Interviewer: The target is the bacterial protein ADP-ribosylation/crystallin J1, with this sequence: MRHDSATTLLYRPVNQAELDLIAASGWLEFPPRLPEQPFFYPVLNEQYAAQIARDWNVPYYGVGYVLRFAVDADYADTFPVQNVGNREHNELWVPAEELAEFNRHIVGQIEVISIFNAE

The starting minibinder is: SKREEVRKKYEEIKAEFDKAFKEAAKEPNLTLELKFQLDKILAVLIRAKPFLDNPNVSVSLAEFFLKMAEKQMKMFEKDFEEFLNQ

In silico complex, binder last:
């Protein structure tokens, strides 16, 4: 049951620039991190991703997107879950050098599930 | 207290970031590299804030992220000044 067929849903709030790069990949992978950015931060809770998109991305960028994607559950379990505030603020801290491997464990396509706009 | 000092530092860095972001937004030809530098600083500030807002968790991770943001702000300010002078 928790073998290669099992997946975990993860979420990522993104701005337009990151969305465009993901779309250019065919909705298959997240873009590489720069050397000074040590982690990629997918989140476990859709509402937390929505909070970031709404409360941070919209004020700065005019738009925020919430993405959803599935990864192999056994692989996702290799990363410790970090709680970064309250109980709903759970995320994985994926080292930047691991992101290429992380992308290979994405099952299916990365989907846009919410869009928030400036008023 | 230590938490109060770290929150004060957060507010200072955020005020610097907001000013820098506003000034950068005025530039129609801002390079993609400068845009990504701003995105990274914002991501660090987003991560720092929950540790400041929850008194039941250690503020040391907020300090870690704020030191990172401070270094990133200095790099951005230098690179943005060079961009404006070309």
């Amino acid at each position: 049951m928790r073998h290669d067929s099992a997946t975990t849903l993860l979420y990522r709030p993104v701005n337009q620039a990151e969305l465009d790069l993901i779309a250019a990949s065919g909705w298959l992978e997240f873009p590489p991190r720069l050397p000074e950015q040590p982690f990629f931060y997918p989140v476990l809770n859709e509402q937390y991703a929505a909070q970031i998109a709404r409360d941070w991305n919209v004020p700065y960028y005019g738009v925020g997107y919430v993405l959803r994607f599935a990864v192999d559950a056994d692989y996702a379990d290799t990363f410790p879950v970090q709680n970064v505030g309250n109980r709903e603020h759970n995320e994985l801290w994926v080292p930047a050098e691991e992101l290429a491997e992380f992308n290979r464990h994405i099952v299916g396509q990365i989907e846009v599930i919410s869009i928030f706009n400036a008023e | 207290s230590k938490r109060e000092e770290v929150r004060k530092k957060y507010e200072e860095i955020k005020a610097e970031f907001d000013k820098a972001f506003k000034e950068a937004a005025k530039e129609p030809n801002l390079t993609l590299e400068l845009k990504f530098q701003l995105d990274k600083i914002l991501a660090v500030l987003i991560r720092a804030k929950p540790f400041l807002d929850n008194p039941n968790v250690s503020v040391s991770l907020a300090e870690f992220f704020l030191k990172m943001a401070e270094k990133q702000m200095k790099m951005f300010e230098k690179d943005f000044e060079e961009f404006l002078n070309q």

Every structure and outcome here comes from computation rather than measurement.

The first variant has valine in place of the binder's Arg47. What does the arginine touch, and what happens?

Designer: Arg47, on helix 2, lies against the target's Tyr41 and forms a salt bridge with Glu91, though the target's like-charged Arg12 is nearby. With valine, predicted binding is reduced, and the binder has no reliable placement. Valine probably lacks both the reach and the charge for this site.

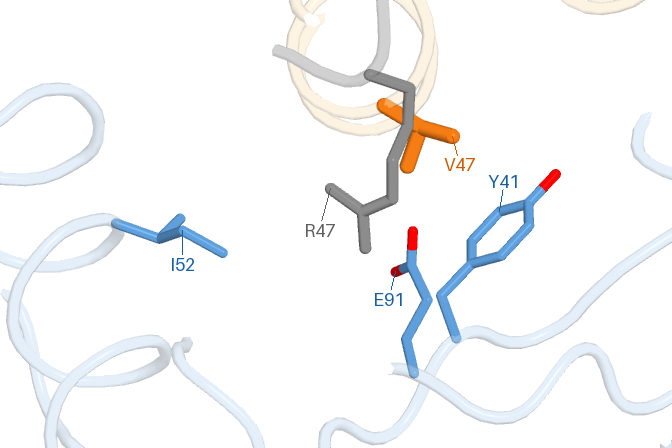
Valine (orange) in place of binder Arg47 (gray), with target Tyr41, Ile52 and Glu91 in blue. These views use one predicted model apiece and draw its polar contacts as dashes; the text counts only contacts that most of the models share.

Interviewer: And asparagine in place of that same Arg47?

Designer: Predicted affinity is far lower, and the binding geometry is uncertain. Polarity alone seems no substitute for a long, positive side chain beside the target's Tyr41 and Glu91.

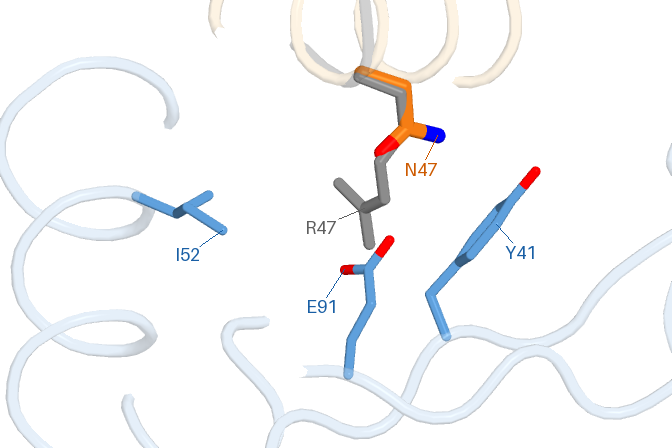
Asparagine in place of Arg47, overlaid on the parent's pose, with target Tyr41, Ile52 and Glu91.

Interviewer: What about alanine in place of Leu45?

Designer: This helix 2 leucine only grazes the target's Trp56. Computed binding goes down sharply, with no dependable model of the complex. So marginal a contact doesn't explain the drop, though leucine may support the binder's own fold.

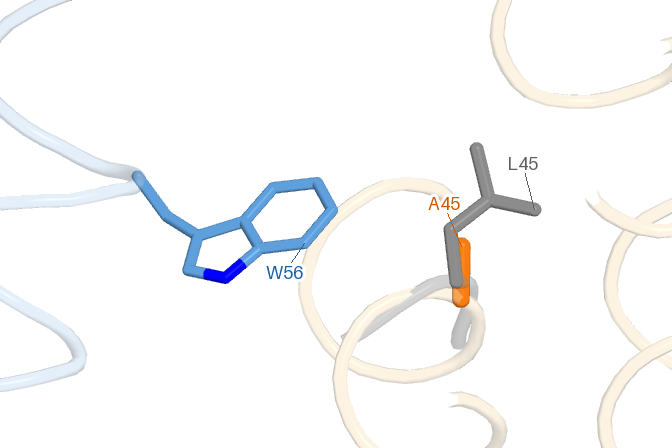
Alanine in place of Leu45, beside target Trp56.

Interviewer: How does tyrosine in place of Asp39 fare?

Designer: Asp39, also on helix 2, hydrogen-bonds to the target's Asn15 and Tyr61 and rests against the latter. The variant is predicted to bind much more weakly, and its position is unresolved. A bulky ring may not fit where the small carboxylate accepts those bonds.

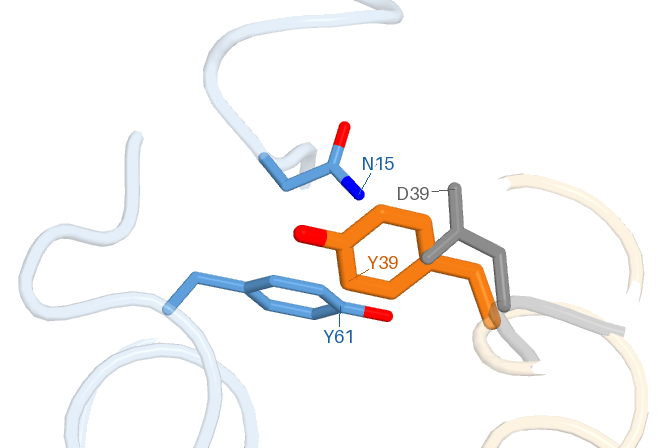
Tyrosine in place of Asp39, overlaid on the parent's pose, with target Asn15 and Tyr61.

Interviewer: On helix 1, what does valine in place of Phe21 do?

Designer: Phe21 sits against the target's Tyr60 and Tyr61. Valine makes a far poorer predicted binder that cannot be placed with confidence. It is hydrophobic, but presumably too short to cover the tyrosine rings.

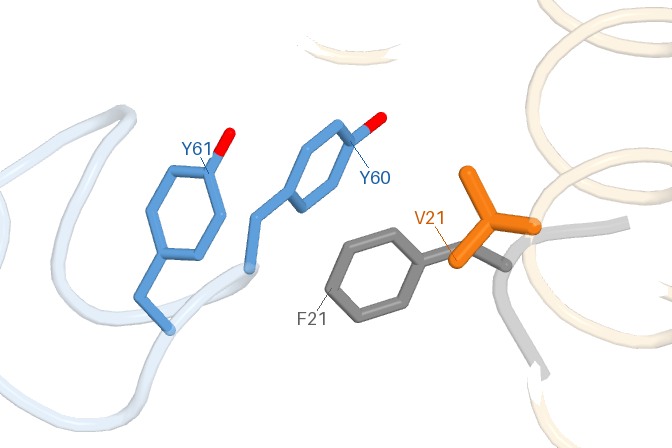
Valine in place of Phe21, with target Tyr60 and Tyr61.

Interviewer: And tyrosine in place of Phe17, a helical turn away?

Designer: Phe17 contacts the target's Tyr60. Predicted binding is greatly reduced, and no trustworthy arrangement emerges. The mutation adds only a hydroxyl, so my inference is that this spot lacks room or a partner for a polar group.

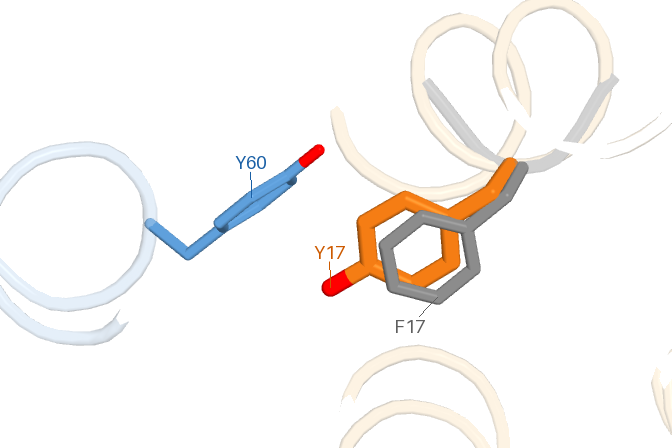
Tyrosine in place of Phe17, overlaid on the parent's pose, with target Tyr60.

Interviewer: What happens with leucine in place of Arg47, the residue that meets the target's Tyr41 and Glu91?

Designer: Computed binding goes down, again without a clear binding mode. Leucine and valine cost less than asparagine, perhaps because they partly mimic arginine's hydrocarbon stem, but none can make the salt bridge.

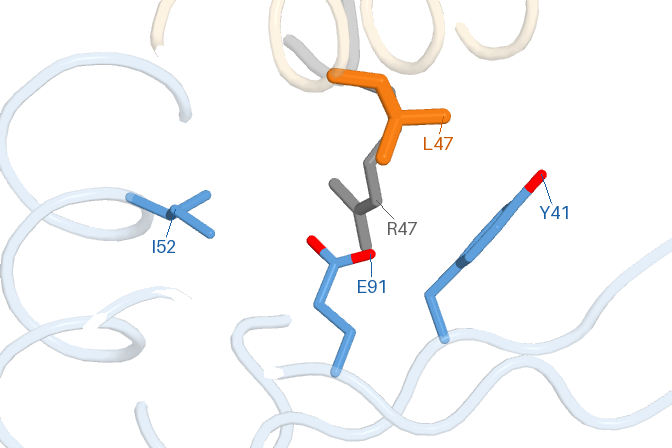
Leucine in place of Arg47, with target Tyr41, Ile52 and Glu91.

Interviewer: And asparagine in place of Phe21, whose ring meets the target's Tyr60 and Tyr61?

Designer: Predicted affinity is much lower, and the complex is poorly defined. Taken with valine, this suggests the site needs a large nonpolar surface. The starting design is still the parent sequence, the best so far on which each variant is built.

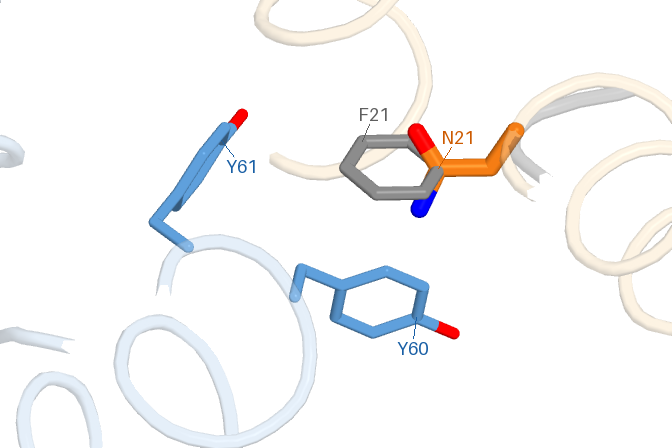
Asparagine in place of Phe21, overlaid on the parent's pose, with target Tyr60 and Tyr61.

Interviewer: What about phenylalanine in place of Pro50?

Designer: Pro50, late in helix 2, touches the target's Val84. Predicted binding is greatly improved, and this variant becomes the parent sequence. The ring keeps Val84 and reaches the target's Tyr48, Gln51 and His89, while binder Ala43 meets target Tyr41. It probably fills space that proline leaves open, and removing proline may also help the helix.

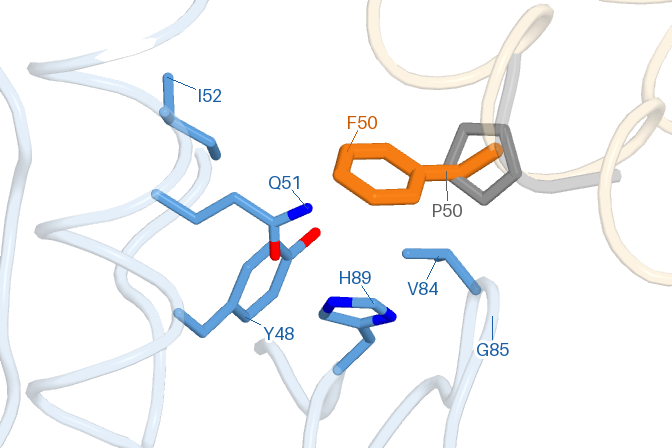
Phenylalanine in place of Pro50, with target Tyr48, Gln51, Ile52, Val84, Gly85 and His89.

Interviewer: With Phe50 making those contacts, how does glutamate in place of Phe50 compare?

Designer: It is predicted to bind far more weakly, so Phe50 stays. Glutamate hydrogen-bonds to the target's His89 but loses the ring's packing. Elsewhere, binder Ala43 leaves target Tyr41, binder Phe36 meets target Glu18 and Leu34, and binder Lys40 approaches the like-charged target Arg12. The hydrogen bond may not repay the cost of putting a charge in a partly nonpolar site.

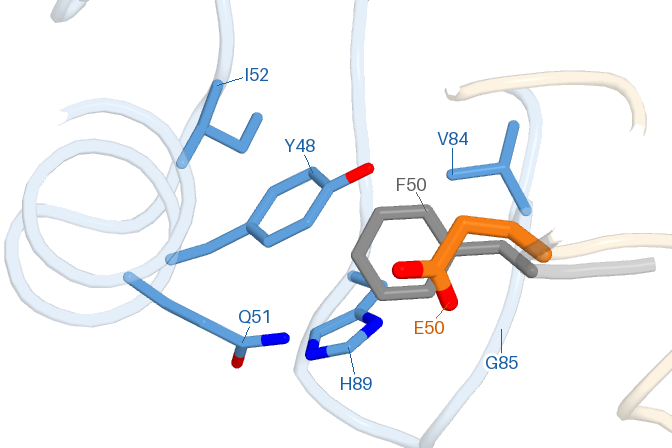
Glutamate in place of Phe50, with target Tyr48, Gln51, Ile52, Val84, Gly85 and His89.

Interviewer: What does leucine in place of Ile46 do?

Designer: Ile46, on helix 2, nestles against the target's Ile52 and Trp56. Computed binding goes down steeply. Leucine touches the same residues, but binder Ala43 loses target Tyr41, and binder Phe50 loses target Gln51. Moving the side chain's branch point outward may alter how the helix seats.

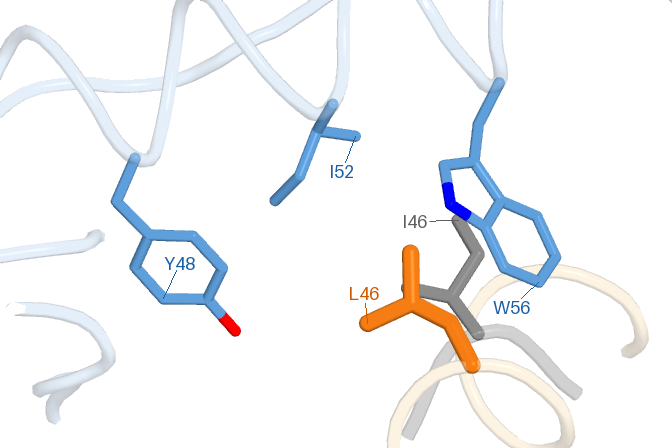
Leucine in place of Ile46, with target Tyr48, Ile52 and Trp56.

Interviewer: And glycine in place of Lys40?

Designer: In the parent sequence, this helix 2 lysine leans on the target's loop residues Gln37 and Pro38. Predicted affinity is far higher, and the mutation is carried forward. Glycine hardly contacts target Gln37, but binder Phe36 now lies against the target's Ala17, Glu18 and Leu34. Binder Asp39 gives up its hydrogen bond to target Asn15. Removing the long side chain may let the helix settle closer, and may ease repulsion from the target's Arg12.

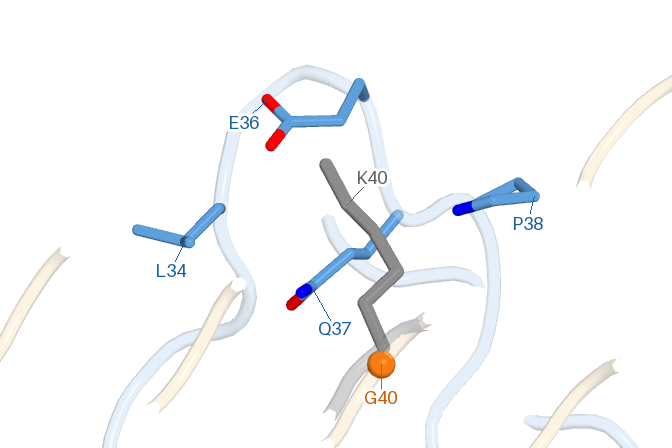
Glycine in place of Lys40, with target Leu34, Glu36, Gln37 and Pro38.

Interviewer: How about valine in place of Ile46, against the target's Ile52 and Trp56?

Designer: Predicted binding is essentially unchanged, so Ile46 stays. Valine keeps those contacts, and binder Asp39 gains packing against target Tyr61. Valine and isoleucine both branch next to the backbone, unlike leucine, which suggests that this shape is what matters.

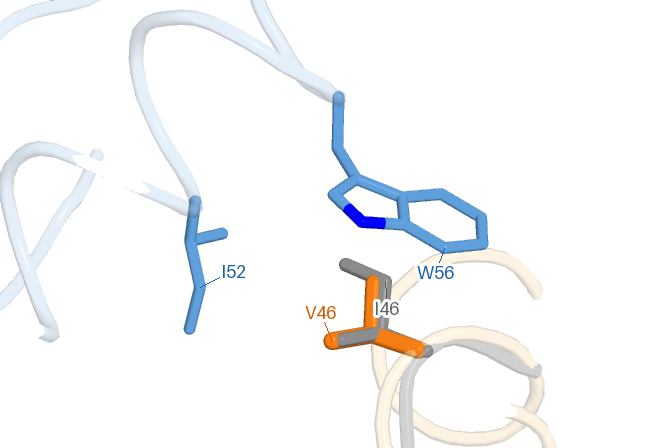
Valine in place of Ile46, with target Ile52 and Trp56.

Interviewer: What happens with tyrosine in place of Lys49?

Designer: Lys49, on helix 2, lies along the target's Trp56. Computed binding holds about level, and the mutation is not kept. Tyrosine also meets Trp56, while binder Phe36 loses a contact with target Pro31. Either a ring or lysine's hydrocarbon stem seems adequate here.

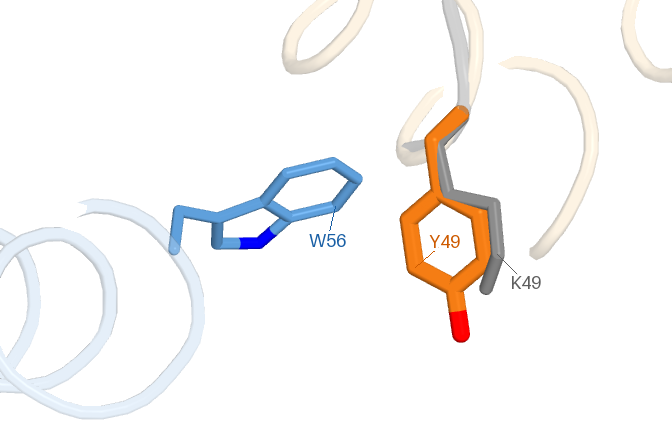
Tyrosine in place of Lys49, beside target Trp56.

Interviewer: And lysine in place of Glu82?

Designer: Glu82, on helix 3, has no consistent contact with the target. Predicted affinity is about the same, and the parent sequence stands. Lysine finds no steady partner either, so the charge reversal is probably too remote to matter.

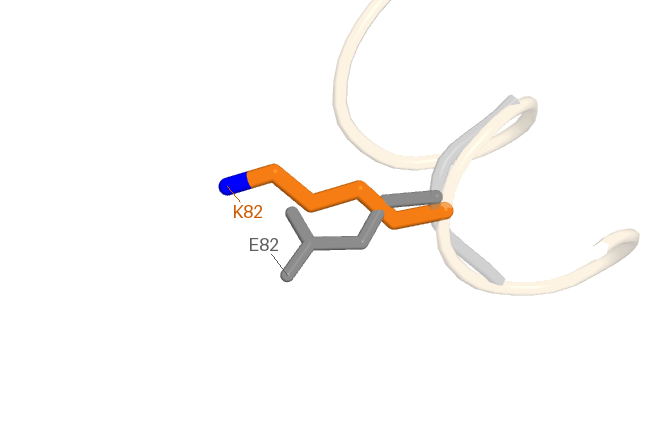
Lysine in place of Glu82, with no target residue near enough to draw.

Interviewer: What about asparagine in place of Phe50, which touches the target's Tyr48, Gln51, Val84 and His89?

Designer: Predicted binding is roughly unchanged, and Phe50 is retained. Asparagine trades the ring's packing for a hydrogen bond to target Tyr48, and binder Phe36 loses target Pro31. A ring therefore seems optional, at least with Gly40 present. Being uncharged and not proline may count for more, although glutamate and proline appear only alongside Lys40, so the comparison is imperfect.

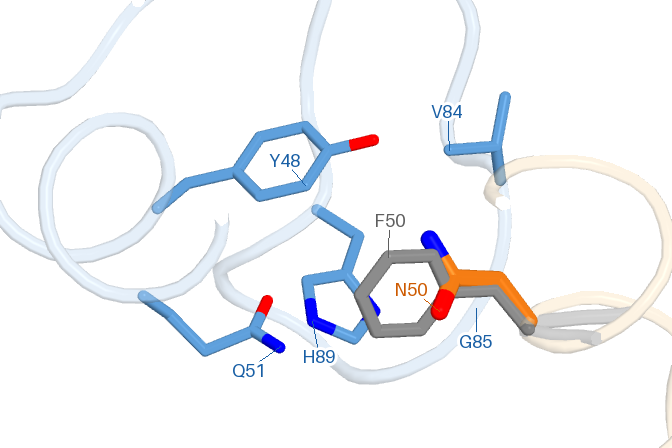
Asparagine in place of Phe50, with target Tyr48, Gln51, Val84, Gly85 and His89.

Interviewer: How does tyrosine in place of Leu42 fare?

Designer: Leu42, on helix 2, sits among the target's Trp56, Tyr60 and Tyr61. The variant is a poorer predicted binder. Yet tyrosine keeps those contacts and hydrogen-bonds to the target's Trp56 backbone and to the backbone and side chain of Asn57. Binder Asp39 also regains target Asn15 and moves clear of target Glu18, while binder Phe36 loses target Pro31. These mostly favorable changes don't explain the result; the larger ring may crowd the site.

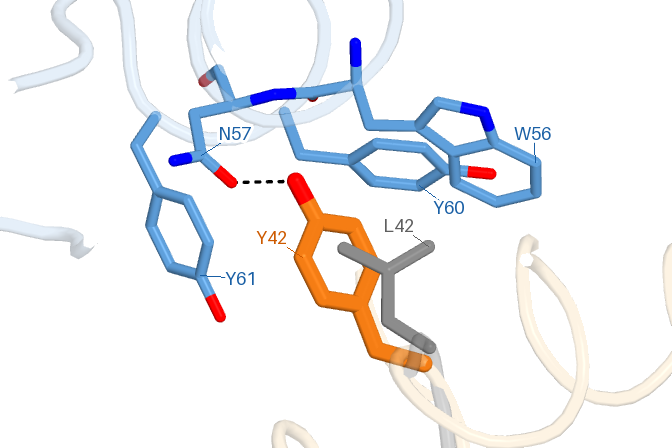
Tyrosine in place of Leu42, with target Trp56, Asn57, Tyr60 and Tyr61.

Interviewer: And methionine in place of Val44?

Designer: Val44, on helix 2, just brushes the target's Tyr41. Computed binding stays about the same, so valine remains. Methionine reaches the target's Pro38, a contact that apparently adds little.

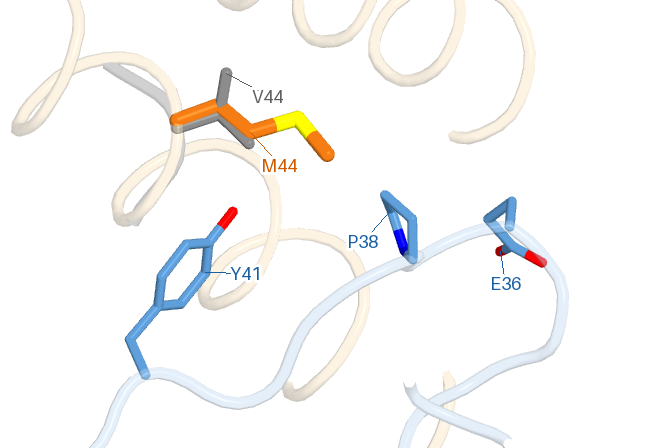
Methionine in place of Val44, with target Glu36, Pro38 and Tyr41.

Interviewer: What does serine in place of Phe51 do?

Designer: Phe51, near the end of helix 2, rests on the target's Val84 and Trp93. The variant is predicted to bind more tightly and becomes the parent sequence. Serine hydrogen-bonds to the backbone of Val84 through both its hydroxyl and its own backbone. Binder Asn54 gains a hydrogen bond to target Asn86, binder Arg47 gains packing against target Glu91, and binder Phe50 exchanges target Val84 for Ile52. The binder's Phe36 and Ala43 lose the target's Pro31 and Tyr41, respectively. The small side chain probably lets the target's loop come close enough for these polar contacts.

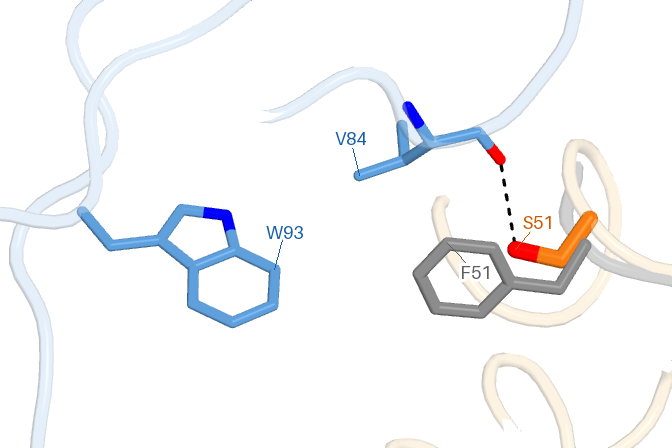
Serine in place of Phe51, with target Val84 and Trp93.

Interviewer: Which design is best overall?

Designer: The one with glycine in place of Lys40, phenylalanine in place of Pro50 and serine in place of Phe51. Its predicted affinity is far higher than the starting design's, and its interface is modelled with confidence.

Its sequence is: SKREEVRKKYEEIKAEFDKAFKEAAKEPNLTLELKFQLDGILAVLIRAKFSLDNPNVSVSLAEFFLKMAEKQMKMFEKDFEEFLNQ

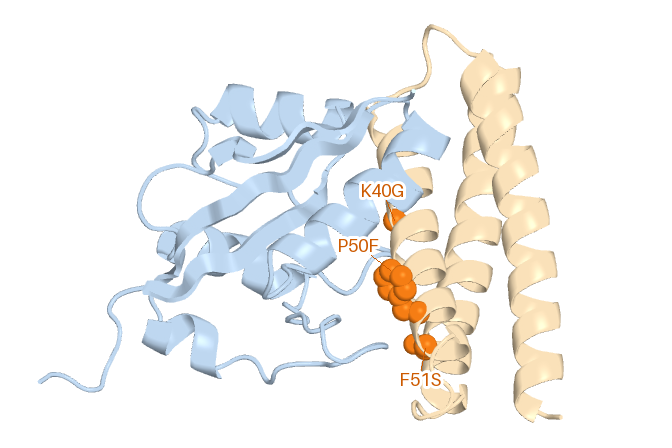
The final complex, with the target pale blue, the binder pale orange and the side chains that differ from the start as orange spheres.

Interviewer: So what does this target want from a binder?

Designer: The predictions favor closely fitted nonpolar side chains against the target helix bearing Ile52, Trp56, Tyr60 and Tyr61. On the binder, that means phenylalanine at 17 and 21, leucine at 42, and isoleucine or valine at 46, with Leu45 retained nearby. They also favor binder Asp39 for hydrogen bonding to target Tyr61, and binder Arg47 for its contact with target Tyr41 and salt bridge to Glu91.

Facing the target's loops, they favor small residues: glycine at binder position 40, with Phe36 packing nearby, and serine at 51 to bond with the target's backbone. Binder position 50 accepts phenylalanine or asparagine, while 44, 49 and 82 tolerate the mutations tried.

They disfavor proline or glutamate at 50, lysine at 40, leucine at 46, smaller side chains at 21 or 45, shorter uncharged ones at 47, and tyrosine at 17, 39 or 42, even where it adds hydrogen bonds.